# Side-chain swaps in a minibinder for a Pseudomonas TnsA domain

The binder covers a surface of the Tn7 transposase TnsA N-terminal domain-containing protein from Pseudomonas that comprises an arginine-rich loop, strands bearing aromatic and proline side chains, and an adjoining helix. The starting design, a 77-residue minibinder, meets it with its second and third helices. All structures and binding effects described here are computed predictions, not measurements.

Target sequence: MTVRKVVTRRSNHYRGYFPSLKNKKPVPWESQLEGALFRLLELSPAVIGYVPQPSEERVPSLQGYFKYYPDVQVFLADGREWWFEVKPHDRLKIASVRQRLDAAERYFNATARNFSVITEKLIEAEPLAAGADSGLRRPVVNHFFSL

Starting binder: QTLEELFDEFIDFPDPEDDDMKDVMADEADIFKETVRRYLKKEGDDEEAREEIKEYFKEYLKHQKENIKEEKEEEEQ

Co-folded model of the target and the binder:
Amino acid sequence: MTVRKVVTRRSNHYRGYFPSLKNKKPVPWESQLEGALFRLLELSPAVIGYVPQPSEERVPSLQGYFKYYPDVQVFLADGREWWFEVKPHDRLKIASVRQRLDAAERYFNATARNFSVITEKLIEAEPLAAGADSGLRRPVVNHFFSL
Amino acid sequence: QTLEELFDEFIDFPDPEDDDMKDVMADEADIFKETVRRYLKKEGDDEEAREEIKEYFKEYLKHQKENIKEEKEEEEQ
Repeated sequence: MTVRKVVTRRSNHYRGYFPSLKNKKPVPWESQLEGALFRLLELSPAVIGYVPQPSEERVPSLQGYFKYYPDVQVFLADGREWWFEVKPHDRLKIASVRQRLDAAERYFNATARNFSVITEKLIEAEPLAAGADSGLRRPVVNHFFSL
Repeated sequence: QTLEELFDEFIDFPDPEDDDMKDVMADEADIFKETVRRYLKKEGDDEEAREEIKEYFKEYLKHQKENIKEEKEEEEQ
């Protein structure tokens, strides 16, 4: 299996389930980009588990607050946890989207939680190393989880 | 039973008349096989581990079939 096969999907389904052995249960995804991320998380040695839509957050805004649902919480083998929003890069060009995600980032930081927005630029990037065992961690894992 | 026979038994041969499930499994089968290989290498390859994987996969198939049905109904309005 090549790294491109892991990331690329053939079907046009806009949601579905991923057969996660790390979680020992079907894991729902709500976009093709989420599905691609979950496949990378499943095969990464740095990841011991992940939970889609782990929580409902009350994020402060200028007009009070808004409800925010991070896309996934990732549990790392070194004990760290990371929360992600999964968003196509072009959606980050929309001012209202960026403003809400900036607010979410500040909120997570204020509660001492790691949070990042990730796009296809990292999820679909080619790995630096070839092979089934190592190829899936490079862009996403190297960027966020290598310390 | 060899690991490849296990895969043939429940991963590679979905319902032959369900084209949508075949398309989904074309995306998922190789990845799932790799995760099974890694799981068994780490946890040990015995009858108990293989039965756990089979039961999990049956649950996945149930959820995914329901999701495909719901998605089609939404497309039809």

Each variant is built on, and compared with, the working design, meaning the best one so far. Swaps are always in the binder, and target residues are identified as such.

## E34I

E34I, in helix 2, is expected to enhance affinity. Both glutamate and isoleucine rest against target L43, so the partner stays the same. A branched hydrocarbon probably suits that leucine better than a carboxylate, which is costly to shield from water. The swap enters the working design.

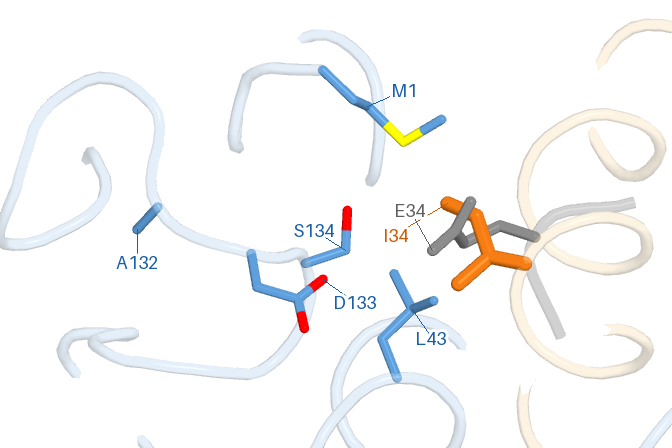
E34I beside target L43 and A132, with the old side chain gray, the new one orange and target residues blue. These views use one predicted model apiece and draw its polar contacts as dashes; only those that persist from model to model count as bonds in the text.

## E28D, I31V and F57Q

Together, E28D, I31V and F57Q give a predicted gain. In helix 2, the shorter D28 preserves the salt bridge to target R39 and the packing on target F18 and P19. V31 gives up target F18 but adds target E42 and L128 to its contacts with target R39 and L43. In helix 3, F57 only grazes target P19, and Q57 has no lasting partner.

Binder M21 now reaches target W29, and binder D27 meets target R39 and L128. Smaller side chains may let helix 2 settle closer, although no single swap can be credited. All three are kept.

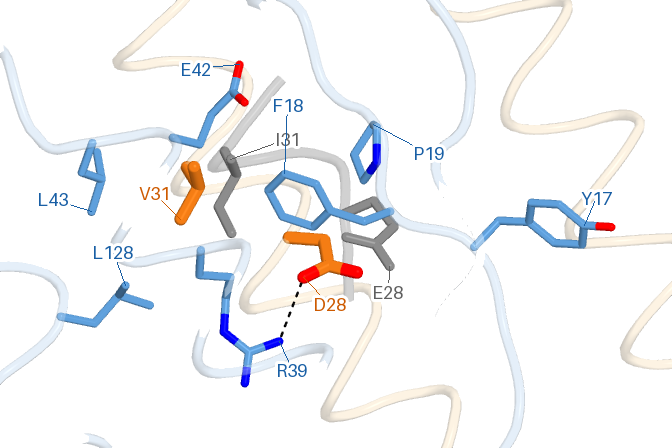
I31V and E28D with target F18, P19, R39, E42, L43 and L128.

## F32S

F32S is predicted to diminish binding sharply. The phenylalanine in helix 2 lies on target P19, and with serine no reliable bound arrangement emerges. A small hydroxyl side chain presumably cannot replace a broad ring against the proline. F32 stays.

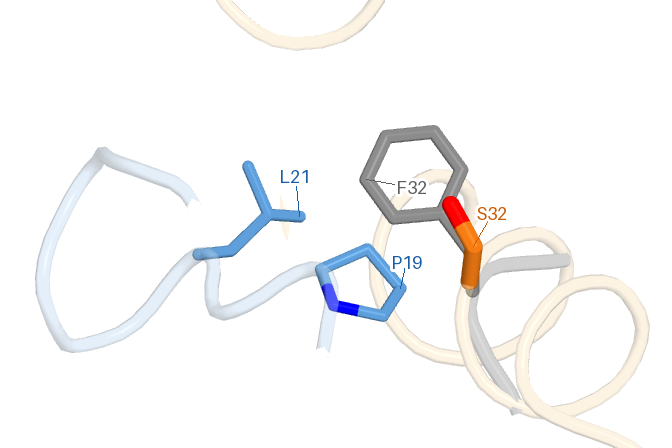
F32S near target P19 and L21.

## D27I, I53A and Q64Y

The combination of D27I, I53A and Q64Y comes out far behind in the prediction, and the binder cannot be placed with confidence. D27I removes an acid beside target R39, while Q64Y replaces the helix 3 amide that hydrogen-bonds to the backbone of target Y17. I53 has no consistent target contact but may support the binder's fold. Any of these could matter, and none is adopted.

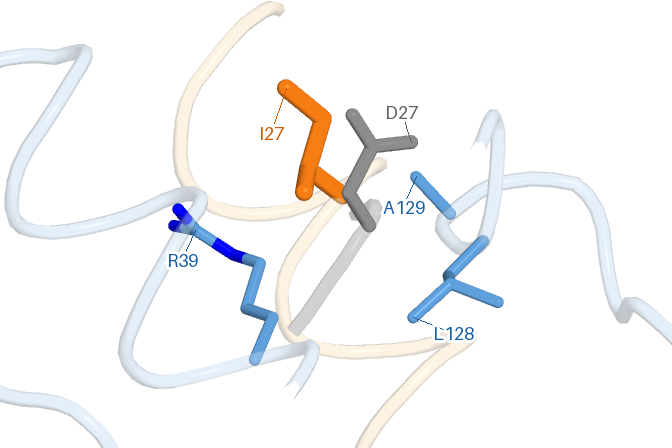
D27I near target R39, L128 and A129.

## Y60F

Y60F leaves predicted affinity about level. Either ring in helix 3 packs against target Y17, F18 and P19, suggesting that the hydroxyl contributes little. The working design retains tyrosine.

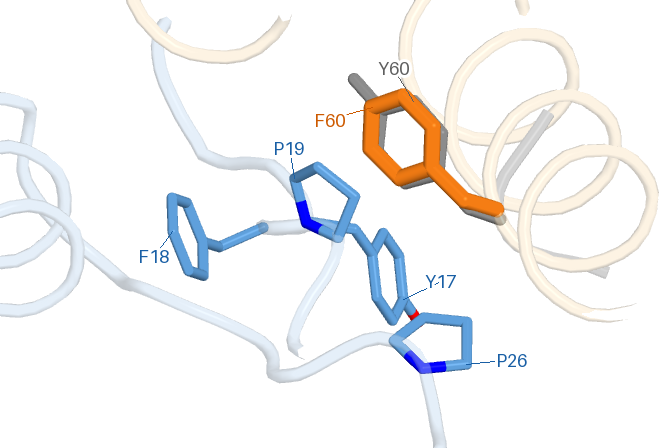
Y60F with target Y17, F18, P19 and P26.

## Y56F and E71Q

Pairing Y56F with E71Q, both in helix 3, is predicted to boost binding. Y56 touches target L21 and K24, whereas F56 also covers target P19, S20 and K25. Without a hydroxyl, the ring may nestle more easily along this strand. Q71 keeps the hydrogen bond to the backbone of target R15 but leaves target H13.

Elsewhere, binder D18 and the backbone of binder M21 gain hydrogen bonds to target Y14, while binder N67 loses one to the target R15 side chain. Both swaps are carried forward, their separate effects unknown.

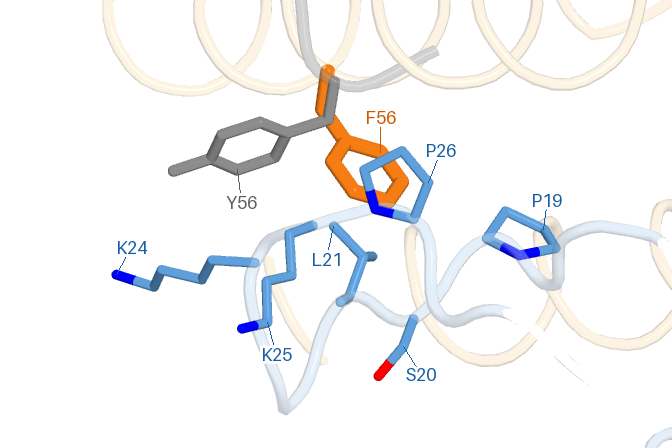
Y56F along target P19, S20, L21, K24 and K25.

## D20Q, Y60W and H63M

No appreciable change in affinity is predicted for D20Q, Y60W and H63M together. Q20, in helix 2, stays on target Y14 and adds a hydrogen bond to target Q32. W60 trades packing on target F18 for a hydrogen bond to the backbone of target Y17. M63 covers target Y17 and P26 as histidine does. Gains and losses may cancel, and the set is not taken up.

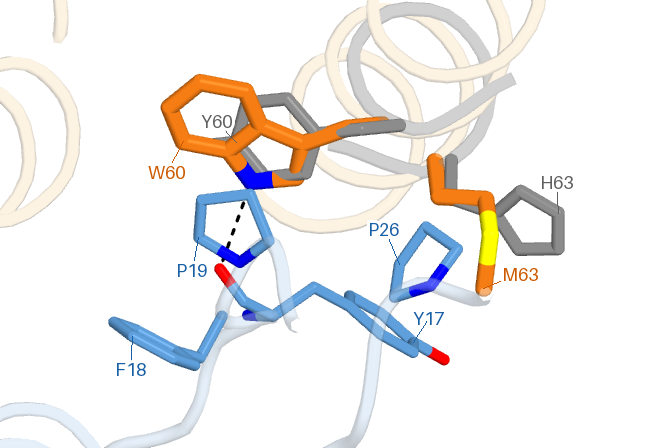
Y60W and H63M against target Y17, F18, P19 and P26.

## D18E, D20Q and T35R

D18E, D20Q and T35R bring a large predicted loss. In the loop before helix 2, D18 forms a salt bridge with target R10 and a hydrogen bond with target Y14; the longer E18 holds neither. Q20 only brushes the target's loop. R35, in helix 2, gains a salt bridge with target E42 and reaches target L21, K22 and L43, but the binder shifts and its M21 leaves target Y14 and W29. The new contacts apparently cannot offset that displacement, and the variant is dropped.

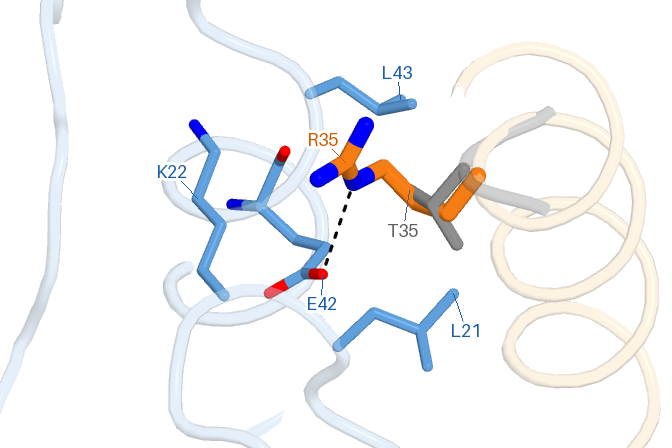
T35R among target L21, K22, E42 and L43.

## Y60W

On its own, Y60W is expected to reduce affinity. The indole again hydrogen-bonds to the backbone of target Y17 and loses target F18. Binder H63 also parts from target P26, and binder M21 from target Y14. The larger ring may disturb nearby packing, a cost that the accompanying D20Q and H63M perhaps offset earlier. Y60 remains.

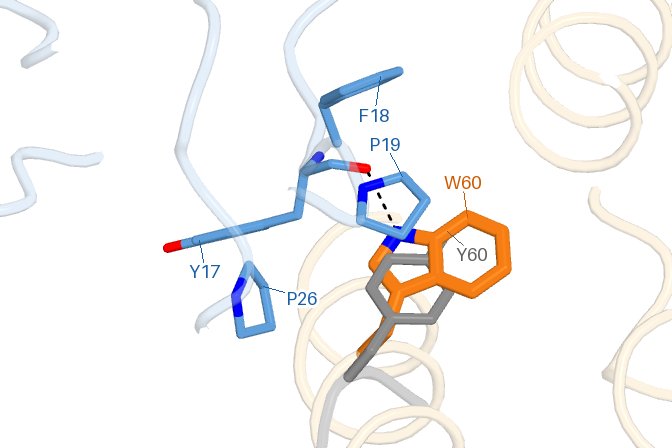
Y60W beside target Y17, F18, P19 and P26.

## V24I

With V24I, predicted binding is essentially unchanged. Both side chains sit in helix 2 against target W29 and Q32, and the extra carbon finds no new partner. Valine is retained.

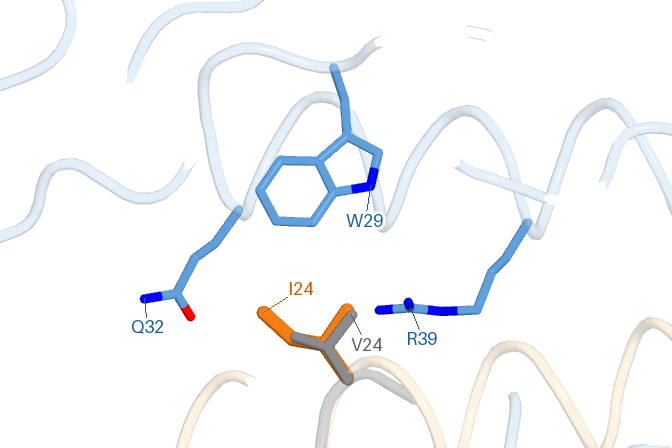
V24I near target W29, Q32 and R39.

## I34Y and R38M

I34Y with R38M comes out behind in the prediction. Y34 keeps target L43 and A132 and extends to target D133. Methionine, however, cannot reproduce the hydrogen bond from R38, in helix 2, to the backbone of target L43, and it makes no stable contact. Binder D18 and M21 also lose their hydrogen bonds to target Y14. These losses plausibly outweigh the added packing, and neither swap is kept.

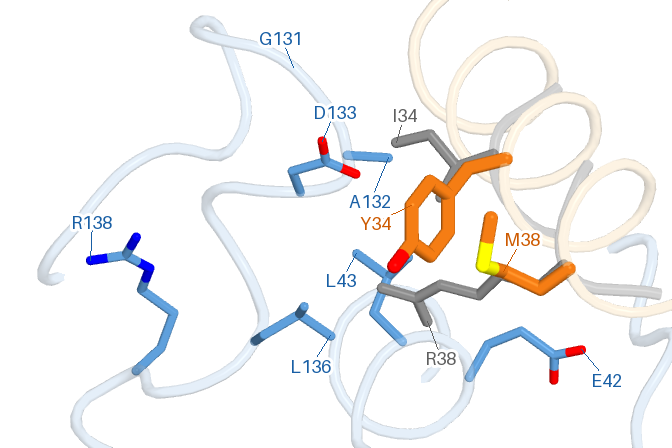
I34Y and R38M near target E42, L43, A132 and D133.

## R38V and N67D

R38V and N67D together are expected to reduce affinity greatly. V38 likewise forfeits the bond to target L43. In helix 3, N67 hydrogen-bonds to the backbone of target R15 and packs on target Y17, whereas D67 scarcely reaches the target. Aspartate lacks the amide's hydrogen-bond donor, which may explain why a nearby arginine is not enough to hold it. The binder moves, again losing hydrogen bonds to target Y14, and the pair is set aside.

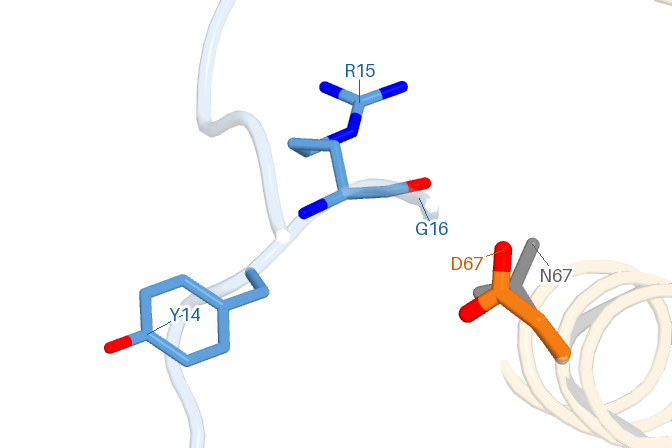
N67D near target Y14, R15 and G16, with the old binder laid onto the new pose.

## M21Q, V31T and Q71N

A predicted loss follows M21Q, V31T and Q71N. Q21, in helix 2, still touches target Y14 but loses the backbone hydrogen bond to it and the packing on target W29. T31 brings a hydroxyl beside target F18 and L43 and no longer meets target E42. N71 preserves the bond to the backbone of target R15. Added polarity at the two greasy sites is a plausible cause, though not an isolated one. The working design stands.

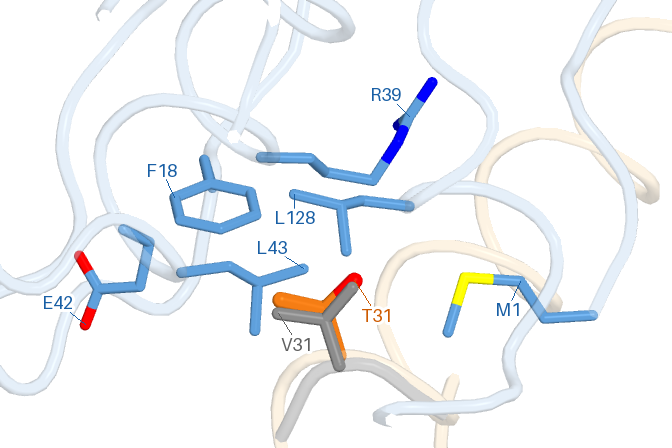
V31T among target F18, R39, E42 and L43.

## D28I, Y39E and Y60N

D28I, Y39E and Y60N are predicted to diminish binding severely, leaving no dependable model of the complex. I28 cannot form the salt bridge with target R39, and N60 lacks the ring that spans target Y17, F18, P19 and P26. Y39, in helix 2, only skims target L21 and K24. The first two swaps look more disruptive, but the effects cannot be separated. All are discarded.

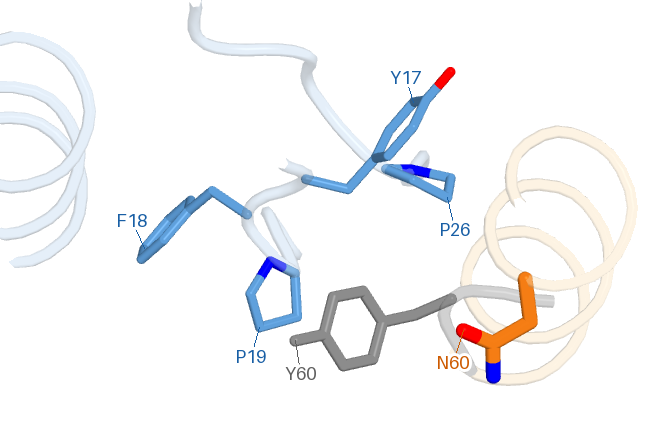
Y60N near target Y17, F18, P19 and P26, with the variant laid onto the earlier design's pose.

## Y60L

Y60L yields a predicted loss. Leucine reaches target P19 and P26 but not the aromatic target Y17 and F18, and binder Q64 loses its bond to the backbone of target Y17. Considered alongside phenylalanine and tryptophan, this suggests that the site prefers a single flat ring. Tyrosine stays.

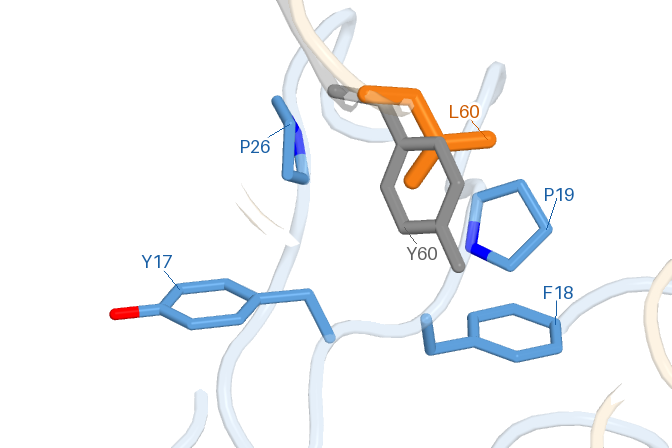
Y60L with target Y17, F18, P19 and P26.

## D20Q, T35R and H63M

The set of D20Q, T35R and H63M finishes roughly even in the prediction. R35 again forms its salt bridge with target E42, while Q20 and M63 keep their predecessors' partners. Because D20Q and T35R are tolerated here, suspicion for the earlier large loss falls on D18E, although H63M also differs between the variants. The contacts do not explain why the added salt bridge brings no gain. Nothing is carried forward.

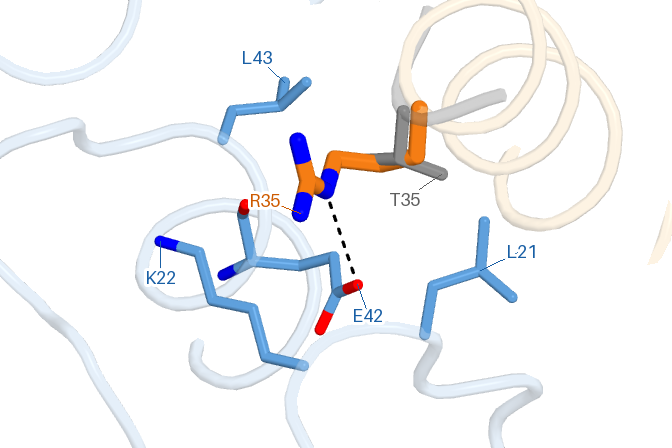
T35R reaching toward target L21, K22, E42 and L43.

## F13M, D18W and F32Y

F13M, D18W and F32Y have little net effect on predicted affinity. Loop position 13 has no persistent target contact either way. W18 packs on target Y14 but gives up aspartate's polar bonds, so aspartate is not indispensable in this combination. Y32 loses target L21 yet still covers target P19, consistent with a need for a ring there. Binder Y60 gains a bond to the backbone of target Y17, while binder M21 leaves target Y14. The working design is unchanged.

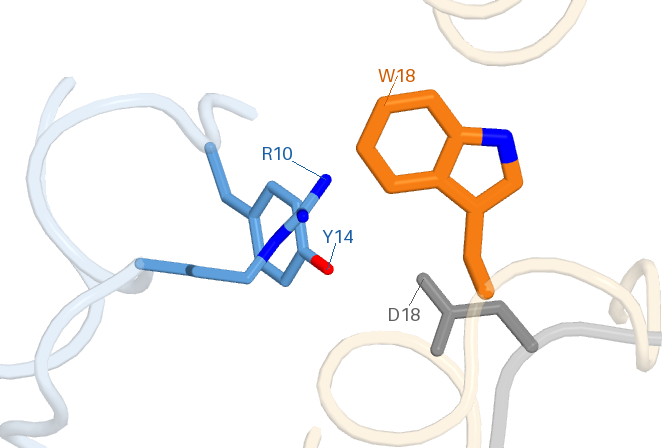
D18W beside target R10 and Y14.

## The resulting design

The best design overall carries E28D, I31V, E34I, Y56F, F57Q and E71Q. It comes out far ahead of the starting design in the prediction, with a confidently modelled interface.

Final binder: QTLEELFDEFIDFPDPEDDDMKDVMADDADVFKITVRRYLKKEGDDEEAREEIKEFQKEYLKHQKENIKEQKEEEEQ

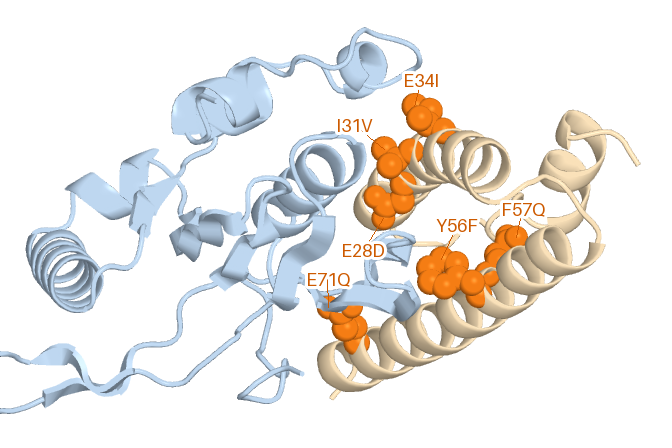
The final complex, with the target pale blue, the binder pale orange and side chains that differ from the start as orange spheres.

## What the target favors

The predictions favor aromatic rings at binder positions 32, 56 and 60, clustered around target P19 and the neighboring strand residues. Phenylalanine or tyrosine suits position 60. Along helix 2, they favor isoleucine at 34 against target L43, and the best design adds nonpolar V31 beside it, with M21 and V24 on target W29.

Polar contacts surround this packing, though their support comes only from combined swaps. Binder D27 and D28 pair with target R39, and binder D18, E74 and E75 meet the arginines of the target's loop. Binder R38, Q64, N67 and Q71 hydrogen-bond to the target backbone.

The predictions argue against serine at 32 and against leucine or an unaccompanied tryptophan at 60. They also disfavor combinations that remove the acids facing target R39, replace R38 with a nonpolar side chain, or pull the binder away from target Y14. Extra bulk or a new salt bridge does not by itself ensure a predicted gain.